Interviewer: The target is a ricin B lectin domain-containing protein from Streptomyces.

Target sequence: MRGTAALAFAALPLLATSQSGYAADHAPEHASAAGPRADFDIRSALHDKCLATNGDNVEVQTCRGTGNQLWFWEGGKLRNRAELHCLDVRNGEIDAPAQAVGDCHGLANQQWKLEGSWLRSGVNRQCLSIQENGDPSEHAGINVRDCANVAWQFWKMPPE

Starting minibinder: QFKDGYELYSKIFSLIKEIKKNGDDINSPAYAELKEILKKQDEGVKKNFEVIAQNYGIDQKVVEQLKKEIQ

Backbone model:
């Protein structure tokens, strides 16, 4: 009697588990909520510039793949890779500038949801926008505005 | 016909999700319906659908094909 062959066919189950990979883009259960996630750039459809930090300012820049242009989702927050600052609507006010702040409290002005191409803030559900109705310059500032069908409010990024 | 942008983009989102669910099939009813909706829209909407499709992972070849068809 001899069914002791550990059939170690554990190797077989390996392949079967990979099919749930999408829901499991997180590390194993031991990873912290702040653990590494796939970073992504956030590109404006206007001229393909990247959402970037410059100190506490948020602006668009030519895409370079640098840490200040890489973001990740964390519980409705968007955090920047360079200093782990959170994308934030200044003072939670309607029509306010966007900024990058170290105090990632997660209140409404740090909550974001991608709805189609619109990155909508918890502040009155306004849309992340390039300033001045699509200022084409390098380093153009970012704010929130009522959502409209305009390229300076369309962002190429993965949903959460 | 859509009363406002919310209804229009809700329909576009749902069709893009259906296309994705069906394996990016350009012969699907969802693809055909999206094409007919988009042909009637202004350039802002036509640009926006492209961004939405990319955000939700539609194969870029399929996106480019649809872009050509709605010119």

Designer: Every structure and outcome here is predicted, and none comes from measurement.

Interviewer: The first candidate is Asn48Phe, in the binder's third helix. Asn48 hydrogen-bonds to target Ser117 and rests against Phe154. Does it gain or lose affinity?

Designer: Neither; predicted affinity is about the same, so the starting design remains the reference. Phe48 touches both target residues, binder Tyr6 meets target Trp118, and binder Asp42 loses its hydrogen bond to target Asn149. Added packing may offset the lost bonds.

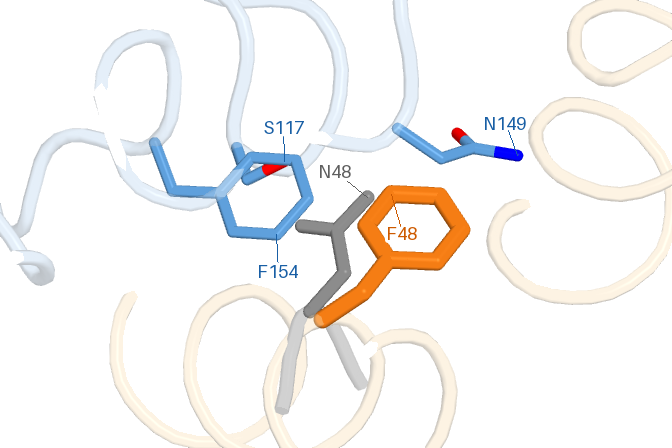
Asn48Phe, with the old side chain gray, the new one orange, and target Ser117, Asn149 and Phe154 blue. Each close-up shows one of several predicted models, with close polar atoms joined by dashes; a bond that most other predictions lack is treated as absent in the text.

Interviewer: Next, Tyr9Arg comes with Asn55Gly. Tyr9, in the first helix, touches target Trp118 and hydrogen-bonds to Asn149. Asn55, in the third, touches target Leu114 and bonds to the backbone of Gly116, Trp155 and Met157. How does the pair rank?

Designer: Far below the reference in predicted binding, with no reliable placement on the target. Losing an aromatic ring or an amide could each hurt, but this candidate cannot separate them.

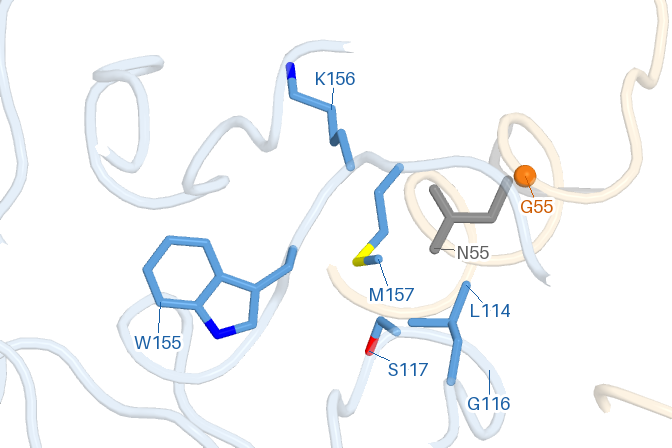
Asn55Gly, overlaid on the reference pose beside target Leu114, Gly116, Trp155 and Met157.

Interviewer: Binder Ile52, in the third helix, lies against target Gly116 and Ser117. Does Ile52Phe improve binding?

Designer: No, predicted binding is much worse, and the pose becomes uncertain. The ring is probably too bulky for a position so close to the target's loop.

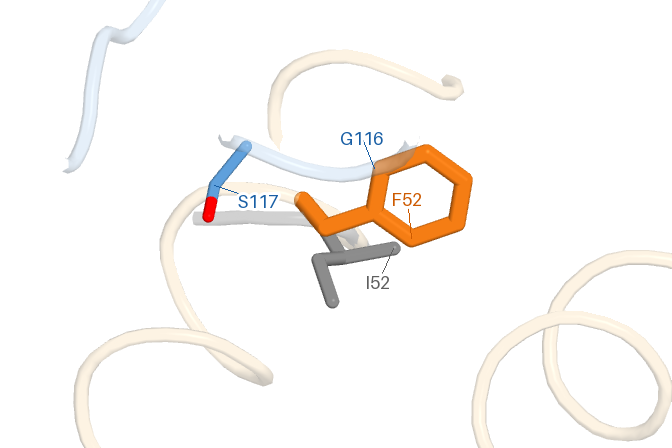
Ile52Phe, overlaid on the reference pose beside target Gly116 and Ser117.

Interviewer: Asp42, in a binder loop, hydrogen-bonds to target Asn149. Val51, in the third helix, touches target Ser117, Phe154 and Lys156. True or false: Asp42Glu with Val51Leu changes binding very little.

Designer: True, as predicted, and neither edit is kept. The binder sits differently, however: Glu42 still bonds to target Asn149, while Leu51 meets target Trp152. Similar rankings can hide different interfaces.

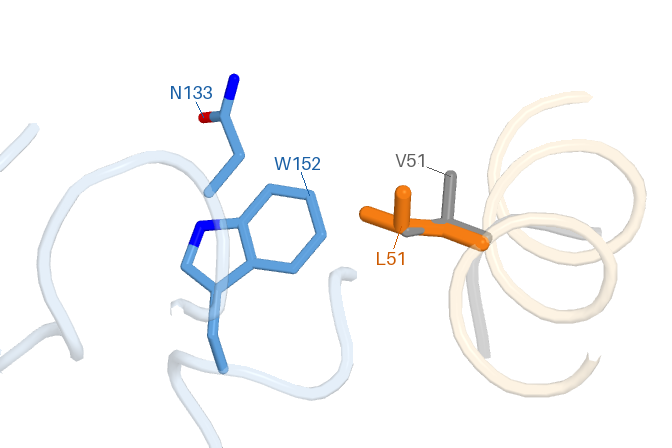
Val51Leu near target Asn133 and Trp152, with the old binder overlaid on the new pose.

Interviewer: Binder Tyr56, in the third helix, rests on target Gly116 and Pro159. Does Tyr56Phe lose affinity?

Designer: Yes, predicted affinity falls, and no dependable pose emerges. Only the hydroxyl is removed, which suggests that it contributes something the ring cannot supply alone.

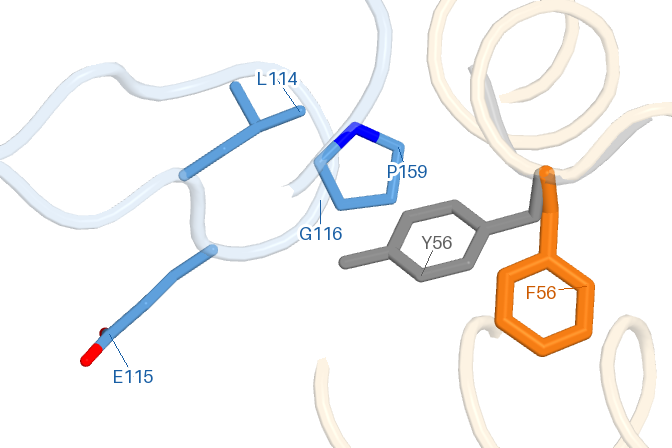
Tyr56Phe, overlaid on the reference pose beside target Gly116 and Pro159.

Interviewer: Asn55Ile replaces the binder amide that bonds to the target backbone at Gly116, Trp155 and Met157. Is affinity gained or lost?

Designer: It is predicted to be lost, and the binder's placement is unclear. Isoleucine is similar in size, but its side chain cannot hydrogen-bond, so it probably leaves those backbone groups without a partner.

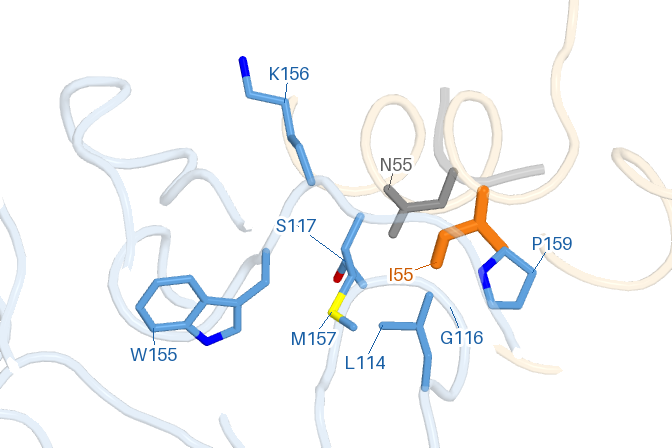
Asn55Ile, overlaid on the reference pose beside target Gly116, Trp155 and Met157.

Interviewer: Asp42Asn alters the binder loop residue that bonds to target Asn149. Where does it rank?

Designer: Below the reference in predicted binding, without a trustworthy pose. That bond hardly explains it, since the Asn48Phe candidate loses it at no net cost. The negative charge, which glutamate retains, may matter.

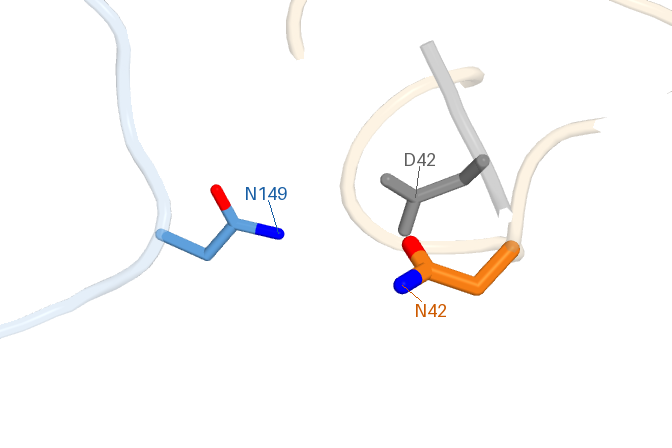
Asp42Asn beside target Asn149.

Interviewer: Does Tyr56Arg improve binding, in place of the ring lying on target Gly116 and Pro159?

Designer: No, it makes predicted binding far worse and leaves the pose unresolved. A flexible, charged side chain is probably a poor substitute for a flat ring against glycine and proline.

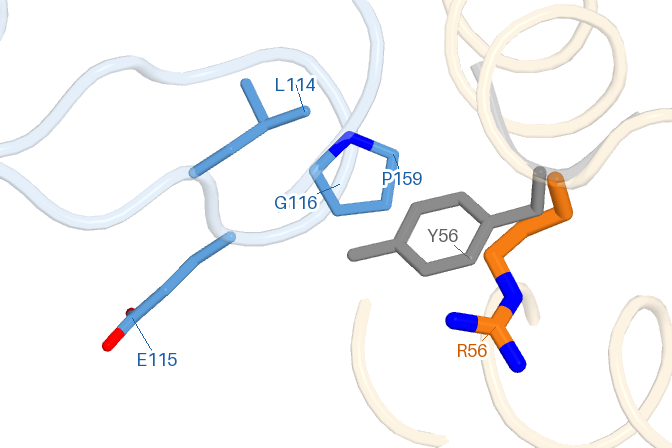
Tyr56Arg, overlaid on the reference pose beside target Gly116 and Pro159.

Interviewer: True or false: Tyr56Ser, at that same contact with target Gly116 and Pro159, changes binding very little.

Designer: False; modelled binding deteriorates, and the new contacts are uncertain. Serine has a hydroxyl, but presumably lacks the reach and packing surface to stand in for tyrosine.

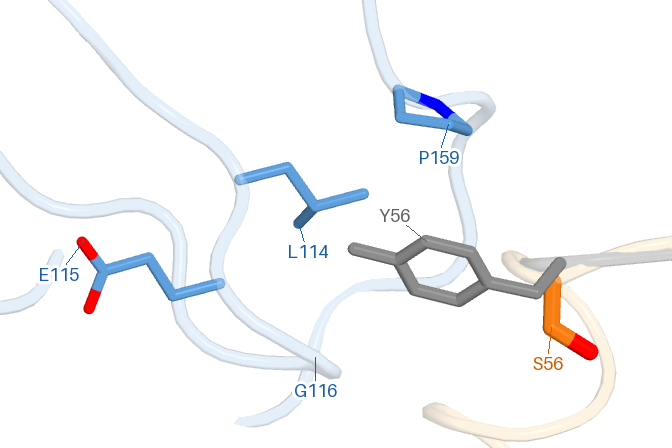
Tyr56Ser, overlaid on the reference pose beside target Gly116 and Pro159.

Interviewer: Now take Lys47Ile with Tyr56Leu. Lys47, in the third helix, only grazes target Phe154, while Tyr56 covers target Gly116 and Pro159. Does this candidate lose affinity?

Designer: Yes, a loss is predicted, with no settled pose. Either edit could be responsible, though the result fits the other replacements of Tyr56.

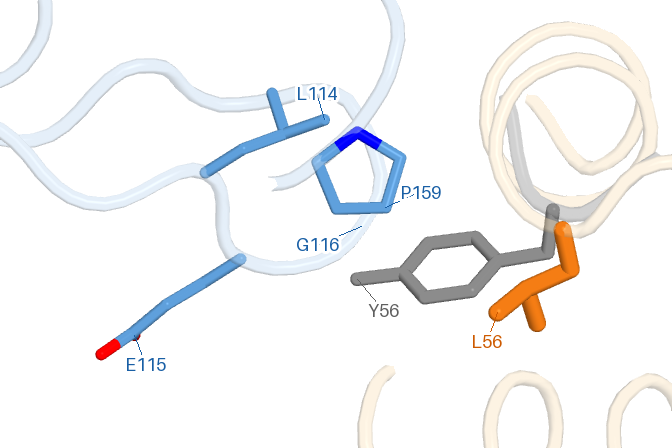
Tyr56Leu, overlaid on the reference pose beside target Gly116 and Pro159.

Interviewer: Binder Gln54, also in the third helix, makes only glancing contact with target Lys156. Does Gln54Leu gain or lose affinity?

Designer: It loses predicted affinity and cannot be placed reliably. So slight a contact does not explain the loss. The starting design is still the reference.

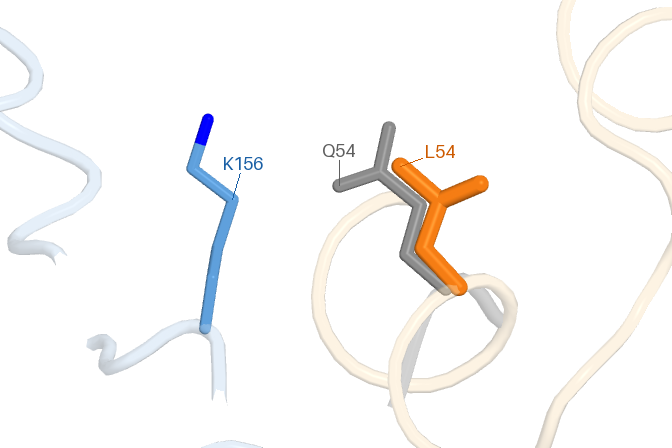
Gln54Leu, overlaid on the reference pose beside target Lys156.

Interviewer: Asn48Met replaces the amide that bonds to target Ser117 and touches Phe154. How should it be ranked?

Designer: Far above the reference in predicted binding, so it becomes the new reference. Met48 keeps only the contact with Phe154. Binder Tyr9 and Asp42 lose their bonds to target Asn149, which now bonds to the backbone of binder Gly5. Tyr9 bonds instead to the backbone of target Glu115, and binder Tyr6 meets target Trp118. Flexible methionine may let the first helix settle more favorably.

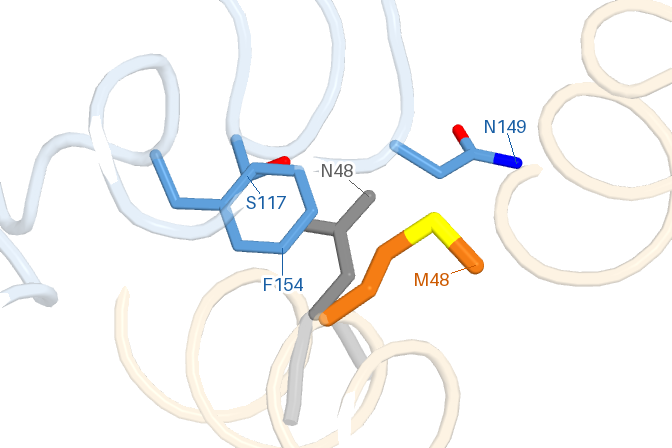
Asn48Met beside target Ser117, Asn149 and Phe154.

Interviewer: In this reference, binder Met48 touches target Phe154, and binder Ile52 touches target Gly116 and Ser117. Does Met48Asn with Ile52Ser improve binding?

Designer: Yes, predicted binding improves, and both edits are carried forward. Ser52 sits against target Gly116 and bonds to the backbone of Ser117. Asn48 bonds to target Ser117 and Asn149 and touches Phe154. The first-helix contacts gained with methionine disappear, but binder Tyr9 regains its bond to target Asn149, binder Phe13 meets target Trp118, and binder Lys47 leans on target Phe154.

Because position 48 is asparagine again, this candidate differs from the start only by Ile52Ser, which therefore accounts for the gain over the start. A small polar side chain probably lets the helix approach the target loop closely.

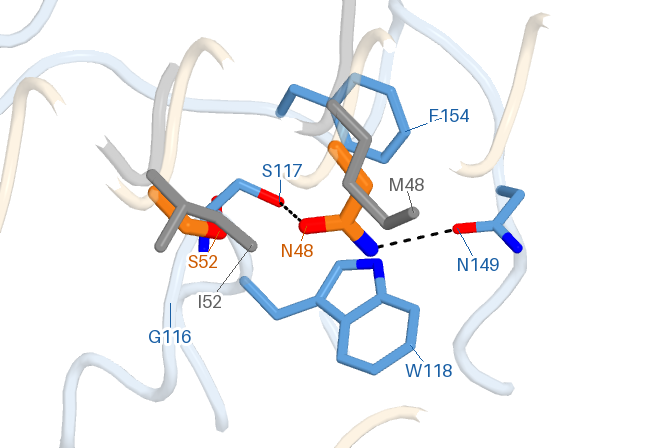
Met48Asn and Ile52Ser beside target Gly116, Ser117, Trp118, Asn149 and Phe154.

Interviewer: Binder Phe13, in the first helix, lies against target Glu115, Gly116 and Trp118, and binder Lys47 against target Phe154. True or false: Phe13Lys with Lys47Arg changes binding very little.

Designer: False; predicted binding deteriorates sharply, and no clear pose remains. Putting a charge where an aromatic ring packs is a plausible cause, but this pair alone cannot establish that.

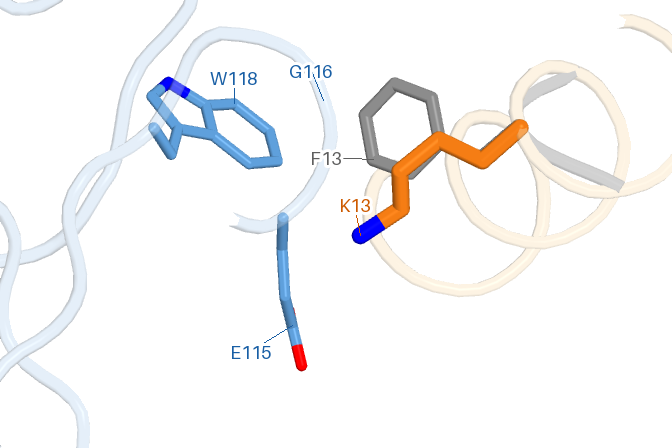
Phe13Lys, overlaid on the reference pose beside target Glu115, Gly116 and Trp118.

Interviewer: Binder Asn55 still bonds to the target backbone at Gly116, Trp155 and Met157. Does Asn55Arg lose affinity?

Designer: Yes, the predicted loss is large. The binder adopts another pose, with Arg55 bonding to the backbone of target Glu132 and Asn133. Arginine is probably too long for the niche that asparagine occupies.

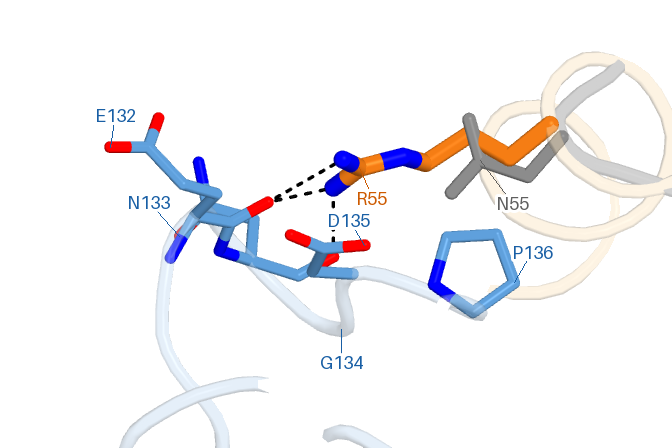
Asn55Arg near target Glu132 and Asn133, with the old binder overlaid on the new pose.

Interviewer: Binder Gly44, in the third helix, just brushes target Asn149 and Phe154. Does Gly44Gln gain or lose affinity?

Designer: It loses a great deal of predicted affinity. Yet Gln44 presses against target Asn149, and binder Phe2 gains contact with target Trp118 and Cys147. These additions do not explain the loss; perhaps a side chain here crowds a close approach.

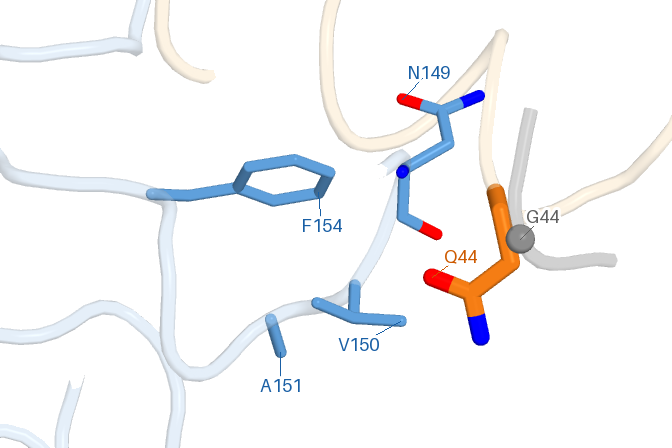
Gly44Gln beside target Asn149, Val150, Ala151 and Phe154.

Interviewer: Binder Val51 nestles among target Ser117, Phe154 and Lys156. How does Val51Thr rank?

Designer: Below the reference in computed binding, although it touches the same residues. Threonine keeps valine's shape but swaps a methyl for a hydroxyl, which is probably costly to bury beside the target's aromatic ring.

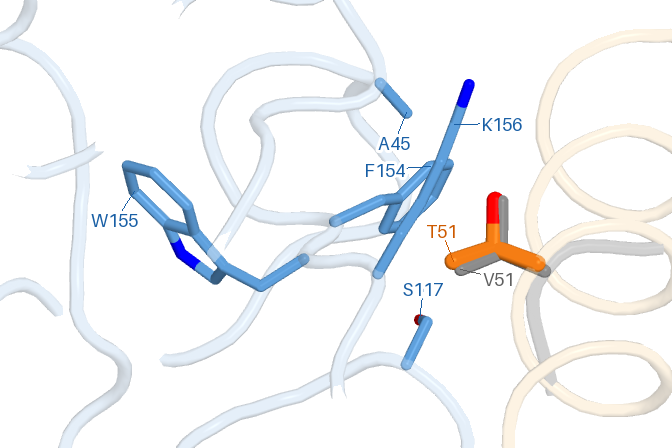
Val51Thr beside target Ser117, Phe154 and Lys156.

Interviewer: Binder Tyr9 touches target Trp118 and Asn149 and hydrogen-bonds to the latter. Does Tyr9Gln improve binding?

Designer: Yes, predicted binding improves, and this candidate becomes the reference. Gln9 stays against Trp118 but loses contact with Asn149. The contacts do not account for the gain, though a slimmer side chain may fit more easily.

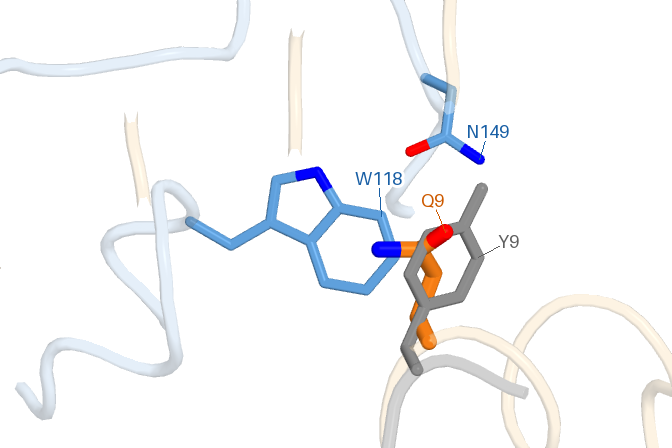
Tyr9Gln beside target Trp118 and Asn149.

Interviewer: Binder Lys47 rests on target Phe154. True or false: Lys47Arg alone changes binding very little.

Designer: True; predicted binding is about level, and the edit is not kept. Arg47 preserves the packing, with its positive charge near that of target Lys156. This points to Phe13Lys as the likely cause of the earlier pair's loss, although position 9 now differs.

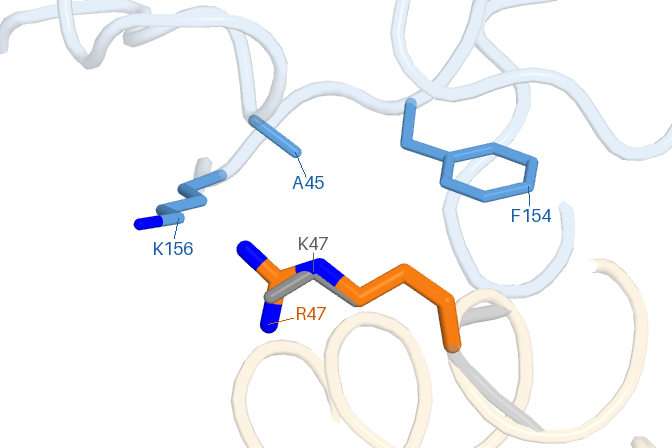
Lys47Arg beside target Ala45, Phe154 and Lys156.

Interviewer: Which design ranks best overall?

Designer: The one carrying Tyr9Gln and Ile52Ser, which is predicted to bind far better than the start and has a confidently modelled interface.

Final sequence: QFKDGYELQSKIFSLIKEIKKNGDDINSPAYAELKEILKKQDEGVKKNFEVSAQNYGIDQKVVEQLKKEIQ

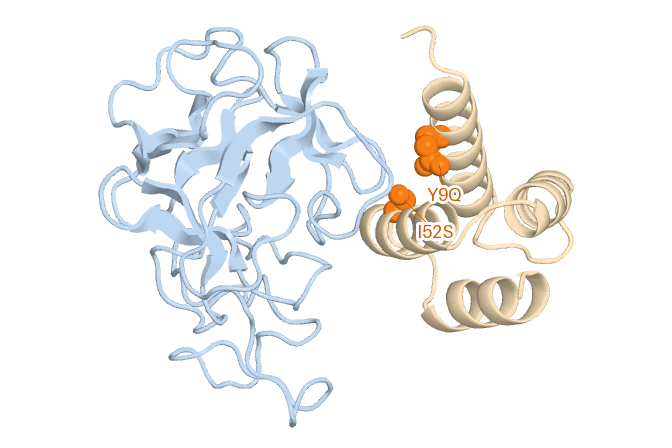
The whole final complex, with the target pale blue, the binder pale orange, and the Tyr9Gln and Ile52Ser side chains as orange spheres.

Interviewer: What does this target want from a binder?

Designer: The predictions favor a helix lying close to the target's loops and hydrogen-bonding to their backbone. On the binder, that means asparagine at 55 for target Gly116, Trp155 and Met157, a small serine at 52 for target Ser117, and tyrosine at 56, which in the final model both touches target Gly116 and bonds to its backbone.

Around target Phe154, they favor nonpolar valine at binder position 51, glycine at 44, and either lysine or arginine at 47. Position 48 is more tolerant: methionine does best alongside Ile52, while asparagine is the only residue seen with Ser52. Against target Trp118, they favor glutamine over tyrosine at binder position 9 and probably an aromatic ring at 13.

On the binder, they argue against bulk at 44 or 52, a hydroxyl at 51, and replacing Asn55 or Tyr56, especially with arginine. They also disfavor Asp42Asn and Gln54Leu, for reasons the contacts leave open.